Designing a nanobody against a charged helical surface

How can a small protein hold on to helices lined with lysine and arginine? Their long, flexible, positively charged side chains are well solvated, so a binder must repay the cost of displacing water, and only scattered nonpolar groups lie between them. The site here belongs to a target known as Coil containing protein, and the binder is a nanobody of 122 residues.

Target sequence: MKKYPQEKFNSVNQYMNELEETIEILELEISRLKIWRNENFFHNGTAIGHMNMEYRTRLKKEVARLREELKDRDETRKLFDSTYEK

Starting nanobody: QVQLQESGGGLVQAGGSLRLSCAVSGSTSGIDNMDWYRQAPGKQRELVASLASSGTTGYADSVKGRFTITRDNAKNTVYLQMNSLKPEDTAVYYCHADYDVRARDVEDFDYWGQGTQVTVSS

Computed backbone of the complex, before any changes:
């Protein structure tokens, strides 16, 4: 008989919440940098403009990575639900 | 795999016109902006024109009123119409695609063509 491992389940949920919060923060920064680009178009040809373009792209890649990790953790949680009684 | 291919560059006299093309192959879903950059020897690459998926355009002060960015969605192609060309417009022109964070089937979100040379003689 499998007993529900509440502590492990809470740790997965807490980590998933942290991932979701991090994704929100990063997506807001991606949007802020897009607004900056639209308002400061000509600065893209300066060192600051190049840094902001590269930084925005790195943030997009990190969000994509975090969304894959969130998906993986959600699958782990579903395995807990299907494996253990509540 | 996303690829960008520029064409239409060449040698032109001052006051002349050229139209650059940028054909996009691979997924175009999730493109946030299509841009034209240029790089003259010894200078940083600079943003010349931008076209958002919304249709909003932007131009560098040095090209406003002379350059126009457009797109043909049926051909997955973006154009840069360059009029009243000056010697200081001489550069390699690069097409750039900026993908939205939610775009699928892309790895890098930031794609560049190989560039096309524009040379404006006095």
């Amino acid at each position: 008989m499998k007993k529900y491992p509440q502590e492990k389940f809470n740790s997965v949920n807490q980590y998933m919440n942290e991932l979701e919060e991090t994704i929100e923060i990063l997506e807001l920064e991606i949007s802020r940098l897009k607004i900056w680009r639209n308002e400061n178009f000509f600065h893209n040809g300066t060192a600051i403009g190049h840094m902001n373009m590269e930084y925005r792209t790195r943030l997009k890649k990190e969000v994509a990575r975090l969304r894959e990790e969130l998906k993986d953790r959600d699958e782990t949680r579903k395995l807990f639900d299907s494996t253990y009684e509540k | 795999q996303v690829q960008l291919q520029e064409s239409g560059g060449g040698l032109v006299q001052a006051g002349g016109s050229l139209r650059l093309s940028c054909a996009v192959s691979g997924s175009t879903s999730g493109i946030d902006n299509m841009d034209w950059y240029r790089q003259a020897p010894g200078k940083q690459r600079e943003l010349v024109a931008s076209l958002a998926s919304s249709g909003t355009t932007g131009y560098a002060d040095s090209v406003k009123g002379r350059f126009t960015i457009t797109r043909d969605n049926a051909k997955n192609t973006v154009y840069l119409q360059m009029n009243s060309l000056k010697p200081e417009d001489t550069a390699v022109y690069y097409c750039h695609a900026d993908y939205d964070v939610r775009a699928r089937d892309v790895e890098d979100f930031d794609y560049w063509g190989q560039g096309t040379q524009v040379t404006v003689s006095s």

All structures and effects described here are computed, with outcomes judged at the modelled interface, and none is measured. Numbering is sequential along each chain and follows no antibody scheme. Substitutions are always in the nanobody, whose binding loops are CDR1, CDR2 and CDR3. Each variant is made from the running best, initially the starting design, and compared with it.

What does A103E do in CDR3?

Prediction: The variant scores below the running best and is dropped. Neither alanine nor glutamate touches the target steadily. Elsewhere, binder Y37 gains packing on target M53 and binder V101 a backbone hydrogen bond to target R67, while binder D108 and F109 lose hold of target K61. Any cost appears to be indirect.

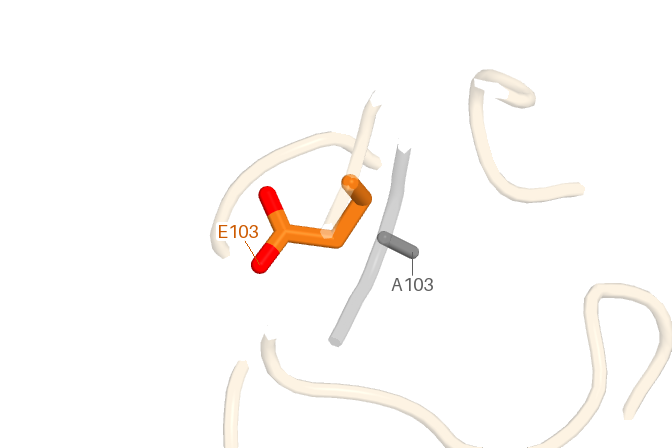
A103E, with no target residue near enough to draw; close-ups show old side chains in gray, new ones in orange and target residues in blue. In every panel, a dashed line is a polar contact in that particular model; the text follows the consensus of the predictions, so the two can differ.

How does Y59L+Y99Q+D108S+D110L, spanning CDR2 and CDR3, compare?

Prediction: Binding is expected to be much weaker, and no reliable pose emerges. Previously, D108 formed a salt bridge with target K61, D110 lay against target T57, Y99 bonded through its backbone to target K60, and Y59 grazed target F41. Removing acids beside a basic surface is a plausible cause, though no substitution is isolated.

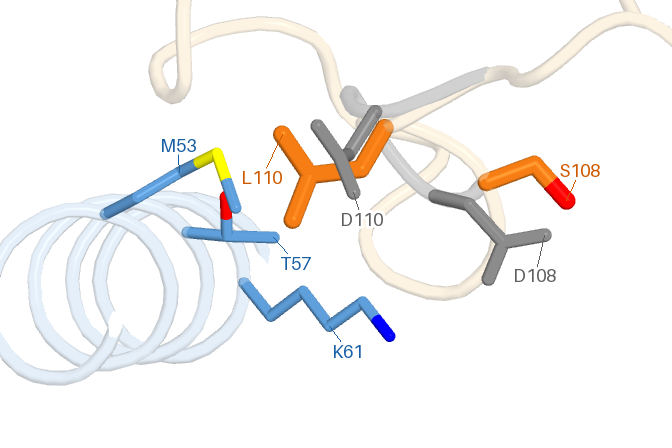
D110L and D108S overlaid on the earlier pose, near target M53, T57 and K61.

What follows from G58N+D98S+D108Y+F109Y in the same loops?

Prediction: This set scores far below the running best and cannot be placed with confidence. It removes the charges that paired D98 with target R56 and K60, and D108 with target K61. That loss may outweigh anything the other substitutions offer.

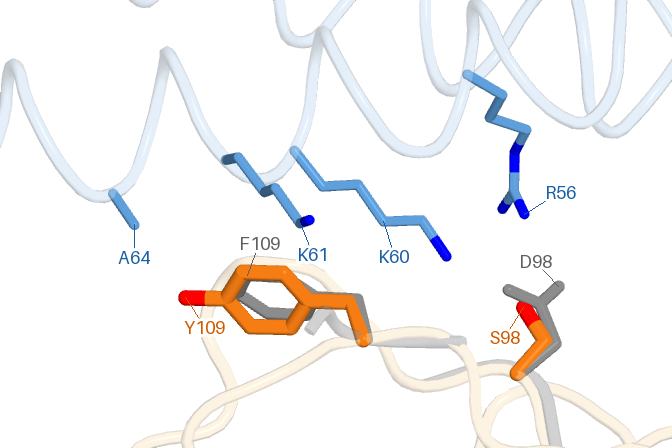
F109Y and D98S overlaid on the earlier pose, with target R56, K60, K61 and A64.

What about G58L+Y99M, again in CDR2 and CDR3?

Prediction: The pair is predicted to stabilize the complex and becomes the running best. Glycine 58 hardly reached target F41, whereas leucine rests against both F41 and target N38. M99 keeps the backbone hydrogen bond to target K60, which needs no particular side chain, and binder N33 trades packing on target R37 for a hydrogen bond to target K34. Covering an aromatic ring with leucine is a likely benefit, but the two substitutions share the credit.

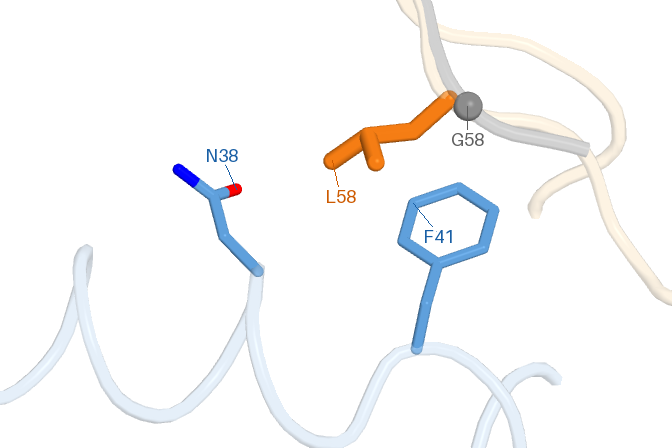
G58L beside target N38 and F41.

How does the design respond to L58A in CDR2 with H96S in CDR3?

Prediction: It scores far below the running best, with its placement left uncertain. L58 covered target N38 and F41, and H96 leaned on target M53. Shortening both side chains probably gives up packing at separate parts of the site.

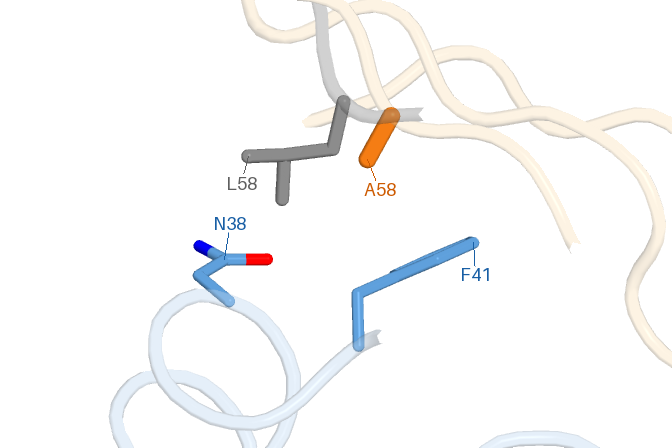
L58A with target N38 and F41.

What does F109Y do by itself in CDR3?

Prediction: Predicted binding is stronger, and the tyrosine is carried forward. Phenylalanine packed against target K60, K61 and A64. Tyrosine lies on target K60, V63 and A64 and hydrogen bonds to target R67, suggesting that its hydroxyl adds a polar anchor to a useful ring. Binder D110 gains a salt bridge to target K60 and binder Q44 a hydrogen bond to target H50, although M99 loses its backbone bond. F109Y also appeared in an earlier, poorly scoring set, which shows how a group can hide a helpful member.

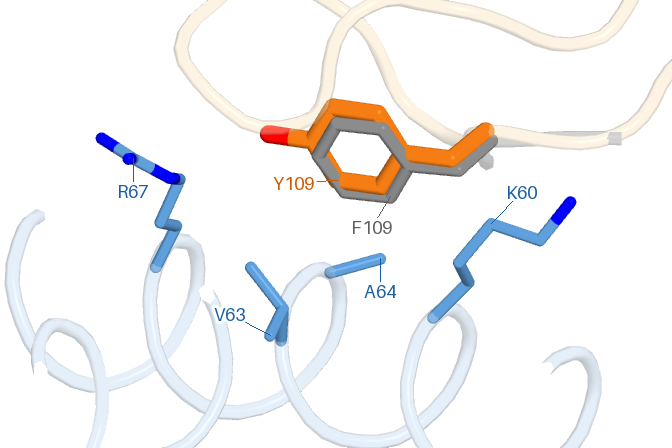
F109Y with target K60, V63, A64 and R67, the old binder overlaid on the new pose.

Where does D32R+L58F+Y59P+V101K, touching all three loops, leave the design?

Prediction: The set is predicted to destabilize the complex greatly and yields no dependable pose. D32 had paired with target K34, and V101 had nestled against target E27, I30 and K60. New positive charges at both places may repel the lysines, though the proline or the bulkier residue 58 could also contribute.

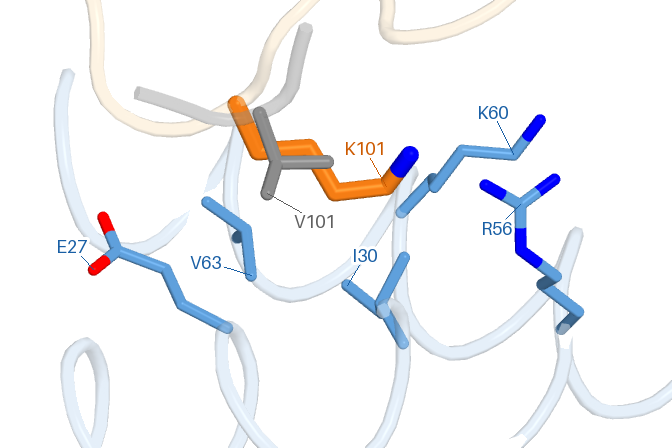
V101K overlaid on the earlier pose, among target E27, I30, R56, K60 and V63.

What is the effect of L58Q in CDR2?

Prediction: Glutamine scores below leucine, which stays. It still packs on target N38 and F41 and adds a hydrogen bond to the N38 backbone, while binder D35 and S50 engage target R37. The added contacts do not explain the decline. Perhaps burying an amide against the ring costs more than the bonds repay.

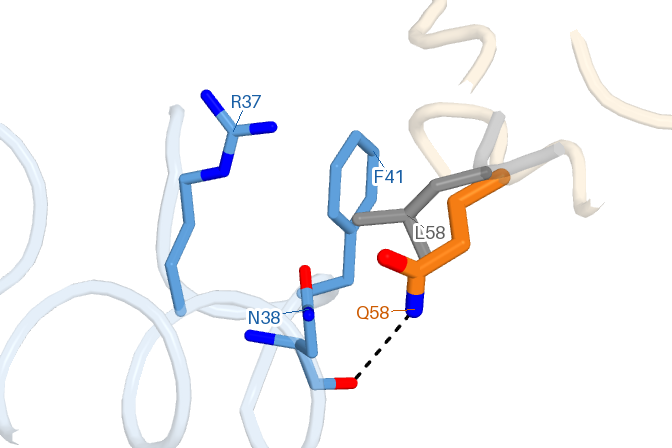
L58Q near target R37, N38 and F41.

How does L58D+D98N+V101R+D110L fare in CDR2 and CDR3?

Prediction: Modelled binding is far weaker, and the binder finds no trustworthy position. D98 and D110 lose the charges that paired with target K60 and, for D98, target R56. Charges also replace the nonpolar L58 and V101. Any of these could be responsible.

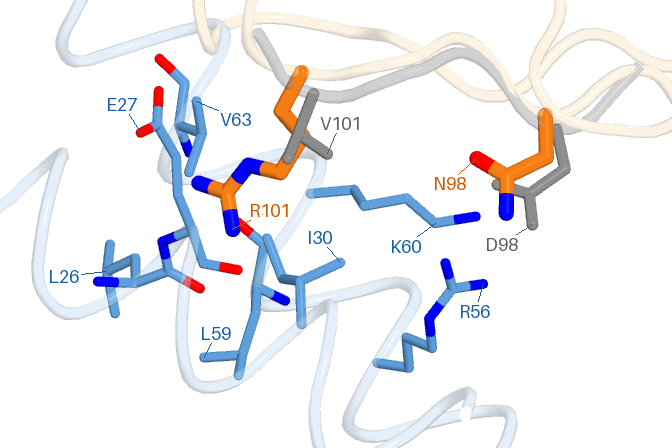
V101R and D98N overlaid on the earlier pose, with target residues including E27, I30, R56 and K60.

What happens with D32E+N33T+Y109R+D110W in CDR1 and CDR3?

Prediction: The score falls far below the running best, and the pose is unresolved. Arginine replaces the ring that bonded to target R67, and tryptophan replaces an acid paired with target K60, probably a poor match for this positive patch. The effects of D32E and N33T, both facing target K34, cannot be separated out.

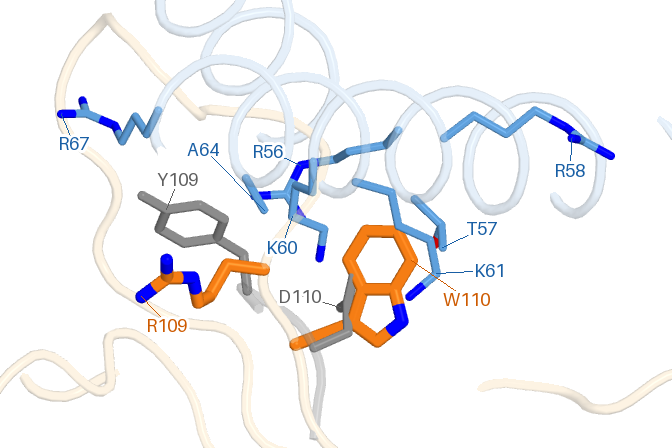
Y109R and D110W overlaid on the earlier pose, with target residues including T57, K60, K61, A64 and R67.

And N33T alone, in CDR1?

Prediction: The score is essentially level, so the running best stands. Threonine hydrogen bonds to target K34 as asparagine did, suggesting that either small polar side chain serves. A new salt bridge from binder D98 to target K34 brings no clear gain.

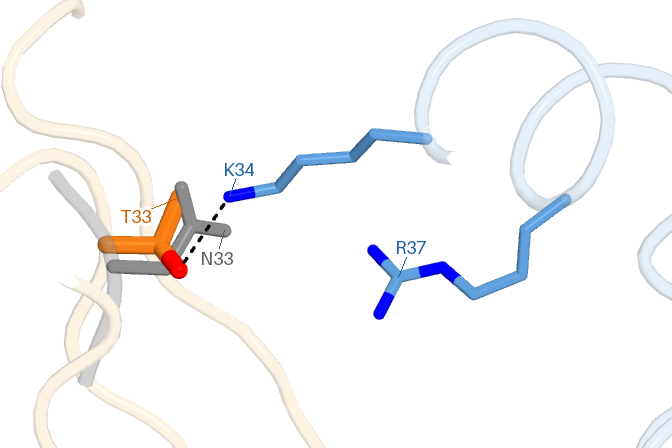
N33T beside target K34 and R37.

What does S54D do in CDR2?

Prediction: Predicted binding is about unchanged, and the substitution is not kept. Neither serine nor aspartate makes lasting contact with the target, so the added charge presumably lacks a partner.

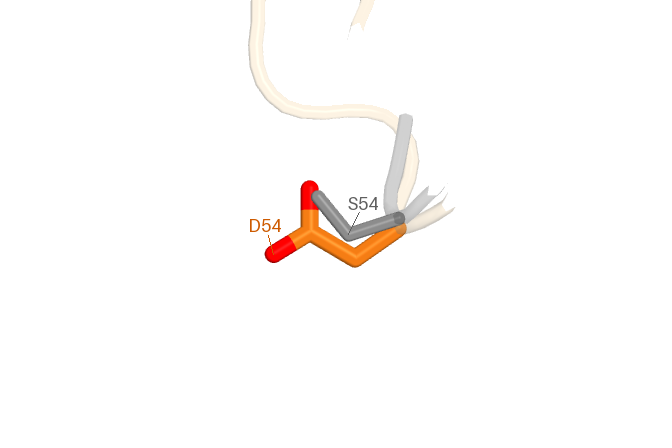
S54D, with no target residue close enough to show.

How does D32Y+D98G, in CDR1 and CDR3, compare?

Prediction: This pair scores far below the running best and has no convincing pose. It removes the acids that engaged target K34, R56 and K60. These salt bridges probably help locate the binder, though glycine may also loosen the loop.

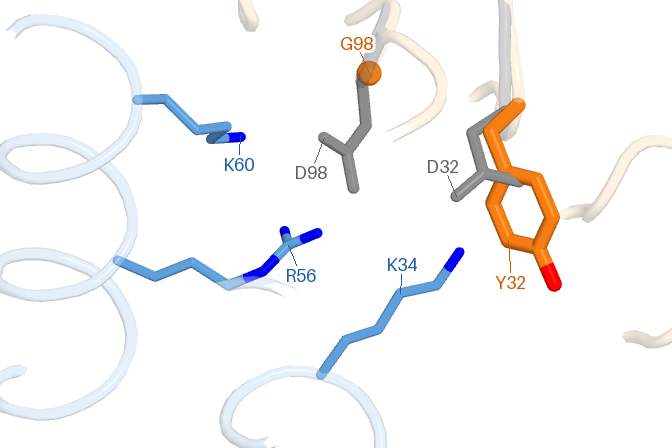
D32Y and D98G overlaid on the earlier pose, with target K34, R56 and K60.

What results from N33T+S54D+Y59M+A103E, across all three loops?

Prediction: The combination scores above the running best and replaces it. T33 both bonds to and packs against target K34, which binder D98 now also reaches. D54 stays clear of the target, while M59 and E103 merely brush target F41 and R67, respectively, like their predecessors. Individually, N33T and S54D were neutral and A103E was unfavorable in the starting design, and Y59M has no separate test. The contacts leave the gain largely unexplained.

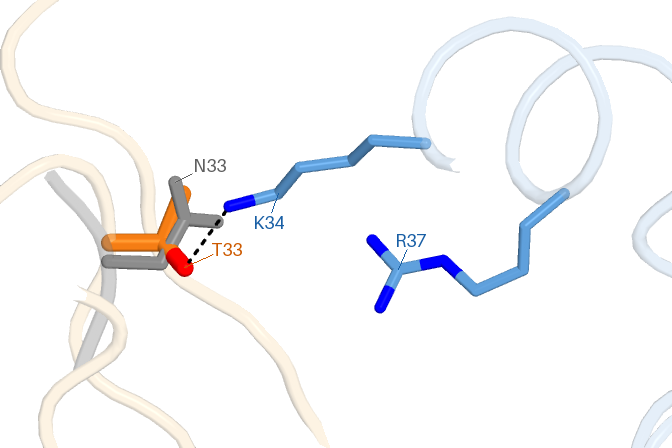
N33T in the combined variant, with target K34 and R37.

What about L58Y+V101G+E103W+R104V in CDR2 and CDR3?

Prediction: These substitutions are predicted to destabilize the complex severely. Y58 still covers target N38 and F41, but G101 gives up valine's packing on target E27, I30 and K60, and W103 finds no steady partner. The pose shifts, and the framework loses contact with target H50 and M53. Removing R104's positive charge from beside target R67 evidently fails to compensate.

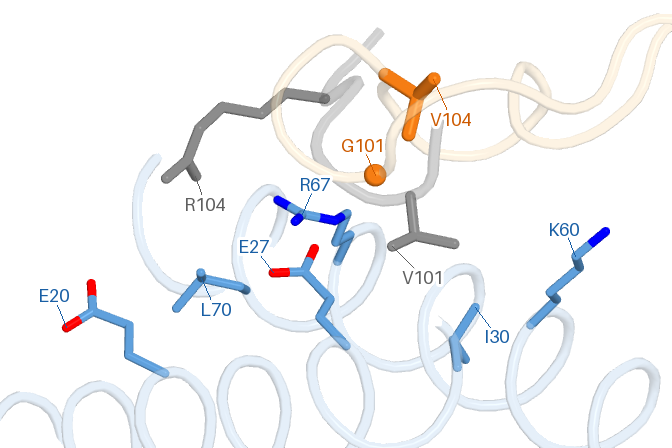
V101G and R104V, with target residues including E27, I30, K60 and R67.

How does L58M in CDR2 perform with R104Q in CDR3?

Prediction: Computed binding is weaker, so neither is kept. Methionine retains the packing on target N38 and F41, and Q104 rests on target R67 without the like-charge pairing. These contacts do not account for the loss, although flexible methionine may fit less well than leucine.

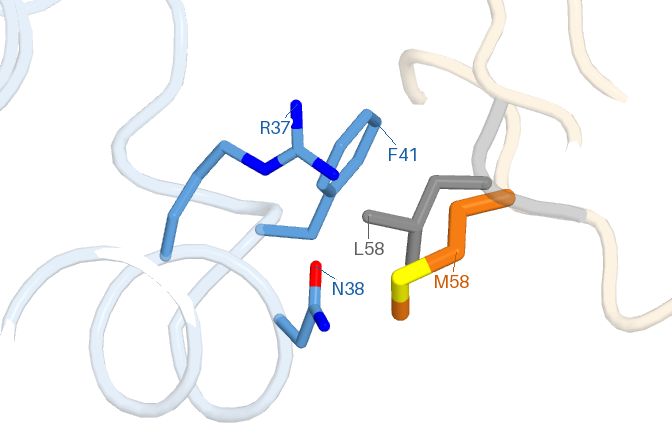
L58M near target R37, N38 and F41.

What does V101N+D110N do within CDR3?

Prediction: The variant scores far below the running best. N101 hydrogen bonds to target E27 and still touches target I30 and K60. N110 contacts target M53 and T57 but cannot keep the salt bridge to target K60. The pose moves, and binder T33 and D98 lose their bonds to target K34. Neutral amides seem poor replacements for this pairing of a nonpolar group and an acid.

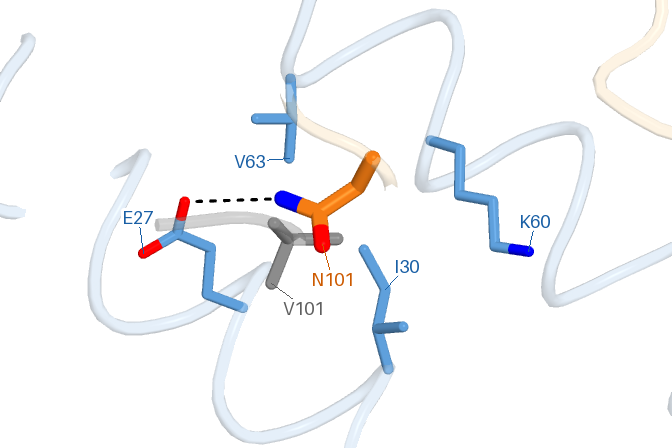
V101N among target E27, I30, K60 and V63.

What is the effect of E107M in CDR3?

Prediction: The score hardly moves, and glutamate stays. Both side chains only skim target A64, so this position appears to contribute little.

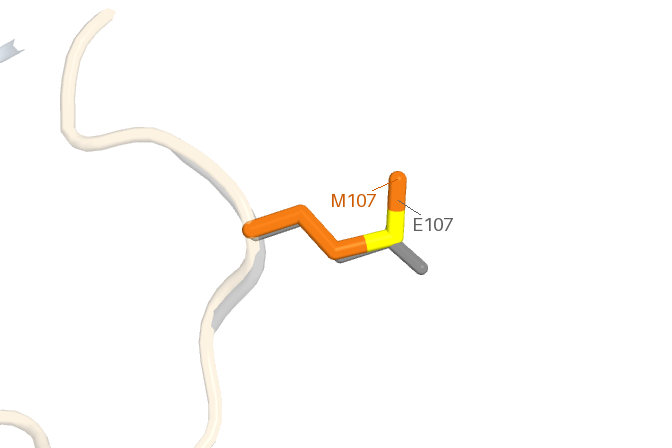
E107M, with no target residue within drawing range.

How does E103Q+D110E, also in CDR3, turn out?

Prediction: It scores below the running best and is set aside. Q103 remains at the fringe of target R67. E110 keeps the salt bridge to target K60 and adds a hydrogen bond to target T57, but binder Y37 loses its packing on target M53. The longer acid may disturb the fit, or the lost charge at 103 may matter.

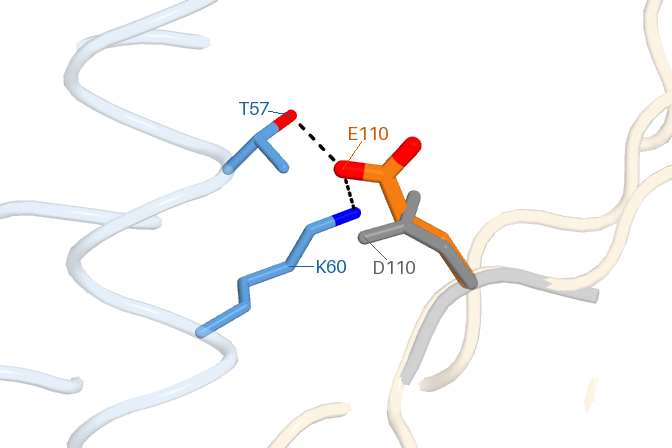
D110E beside target T57 and K60.

The best design overall carries N33T+S54D+G58L+Y59M+Y99M+A103E+F109Y. It scores far above the start, and its predicted interface is confident.

Final nanobody: QVQLQESGGGLVQAGGSLRLSCAVSGSTSGIDTMDWYRQAPGKQRELVASLASDGTTLMADSVKGRFTITRDNAKNTVYLQMNSLKPEDTAVYYCHADMDVRERDVEDYDYWGQGTQVTVSS

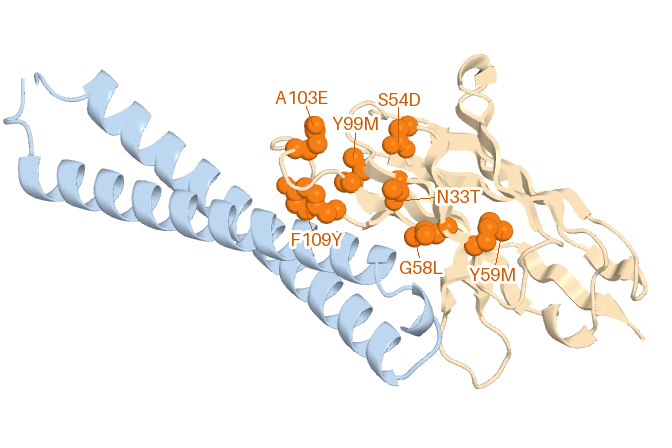
The final complex, with the target in pale blue, the binder in pale orange and the side chains that differ from the start as orange spheres.

The predictions favor a binder that meets this target's positive charges with well-placed acids: D32 at target K34, D98 at target K34, R56 and K60, D108 at target K61, and D110 at target K60. Every variant that removed one of these charges scored far lower, though always with other substitutions present. A small polar residue at binder position 33 adds a hydrogen bond to target K34.

Between the charges, the predictions favor leucine at 58 against target N38 and F41, valine at 101 against target I30 and its neighbors, and tyrosine at 109 lying on target K60, V63 and A64 while bonding to R67. Binder framework residues Y37, Q44 and L47 complete the interface at target M53, H50 and F41, respectively. They argue against new positive charges facing the basic patches, against shrinking the packing side chains or making them polar, and against assuming that an extra hydrogen bond means a better design.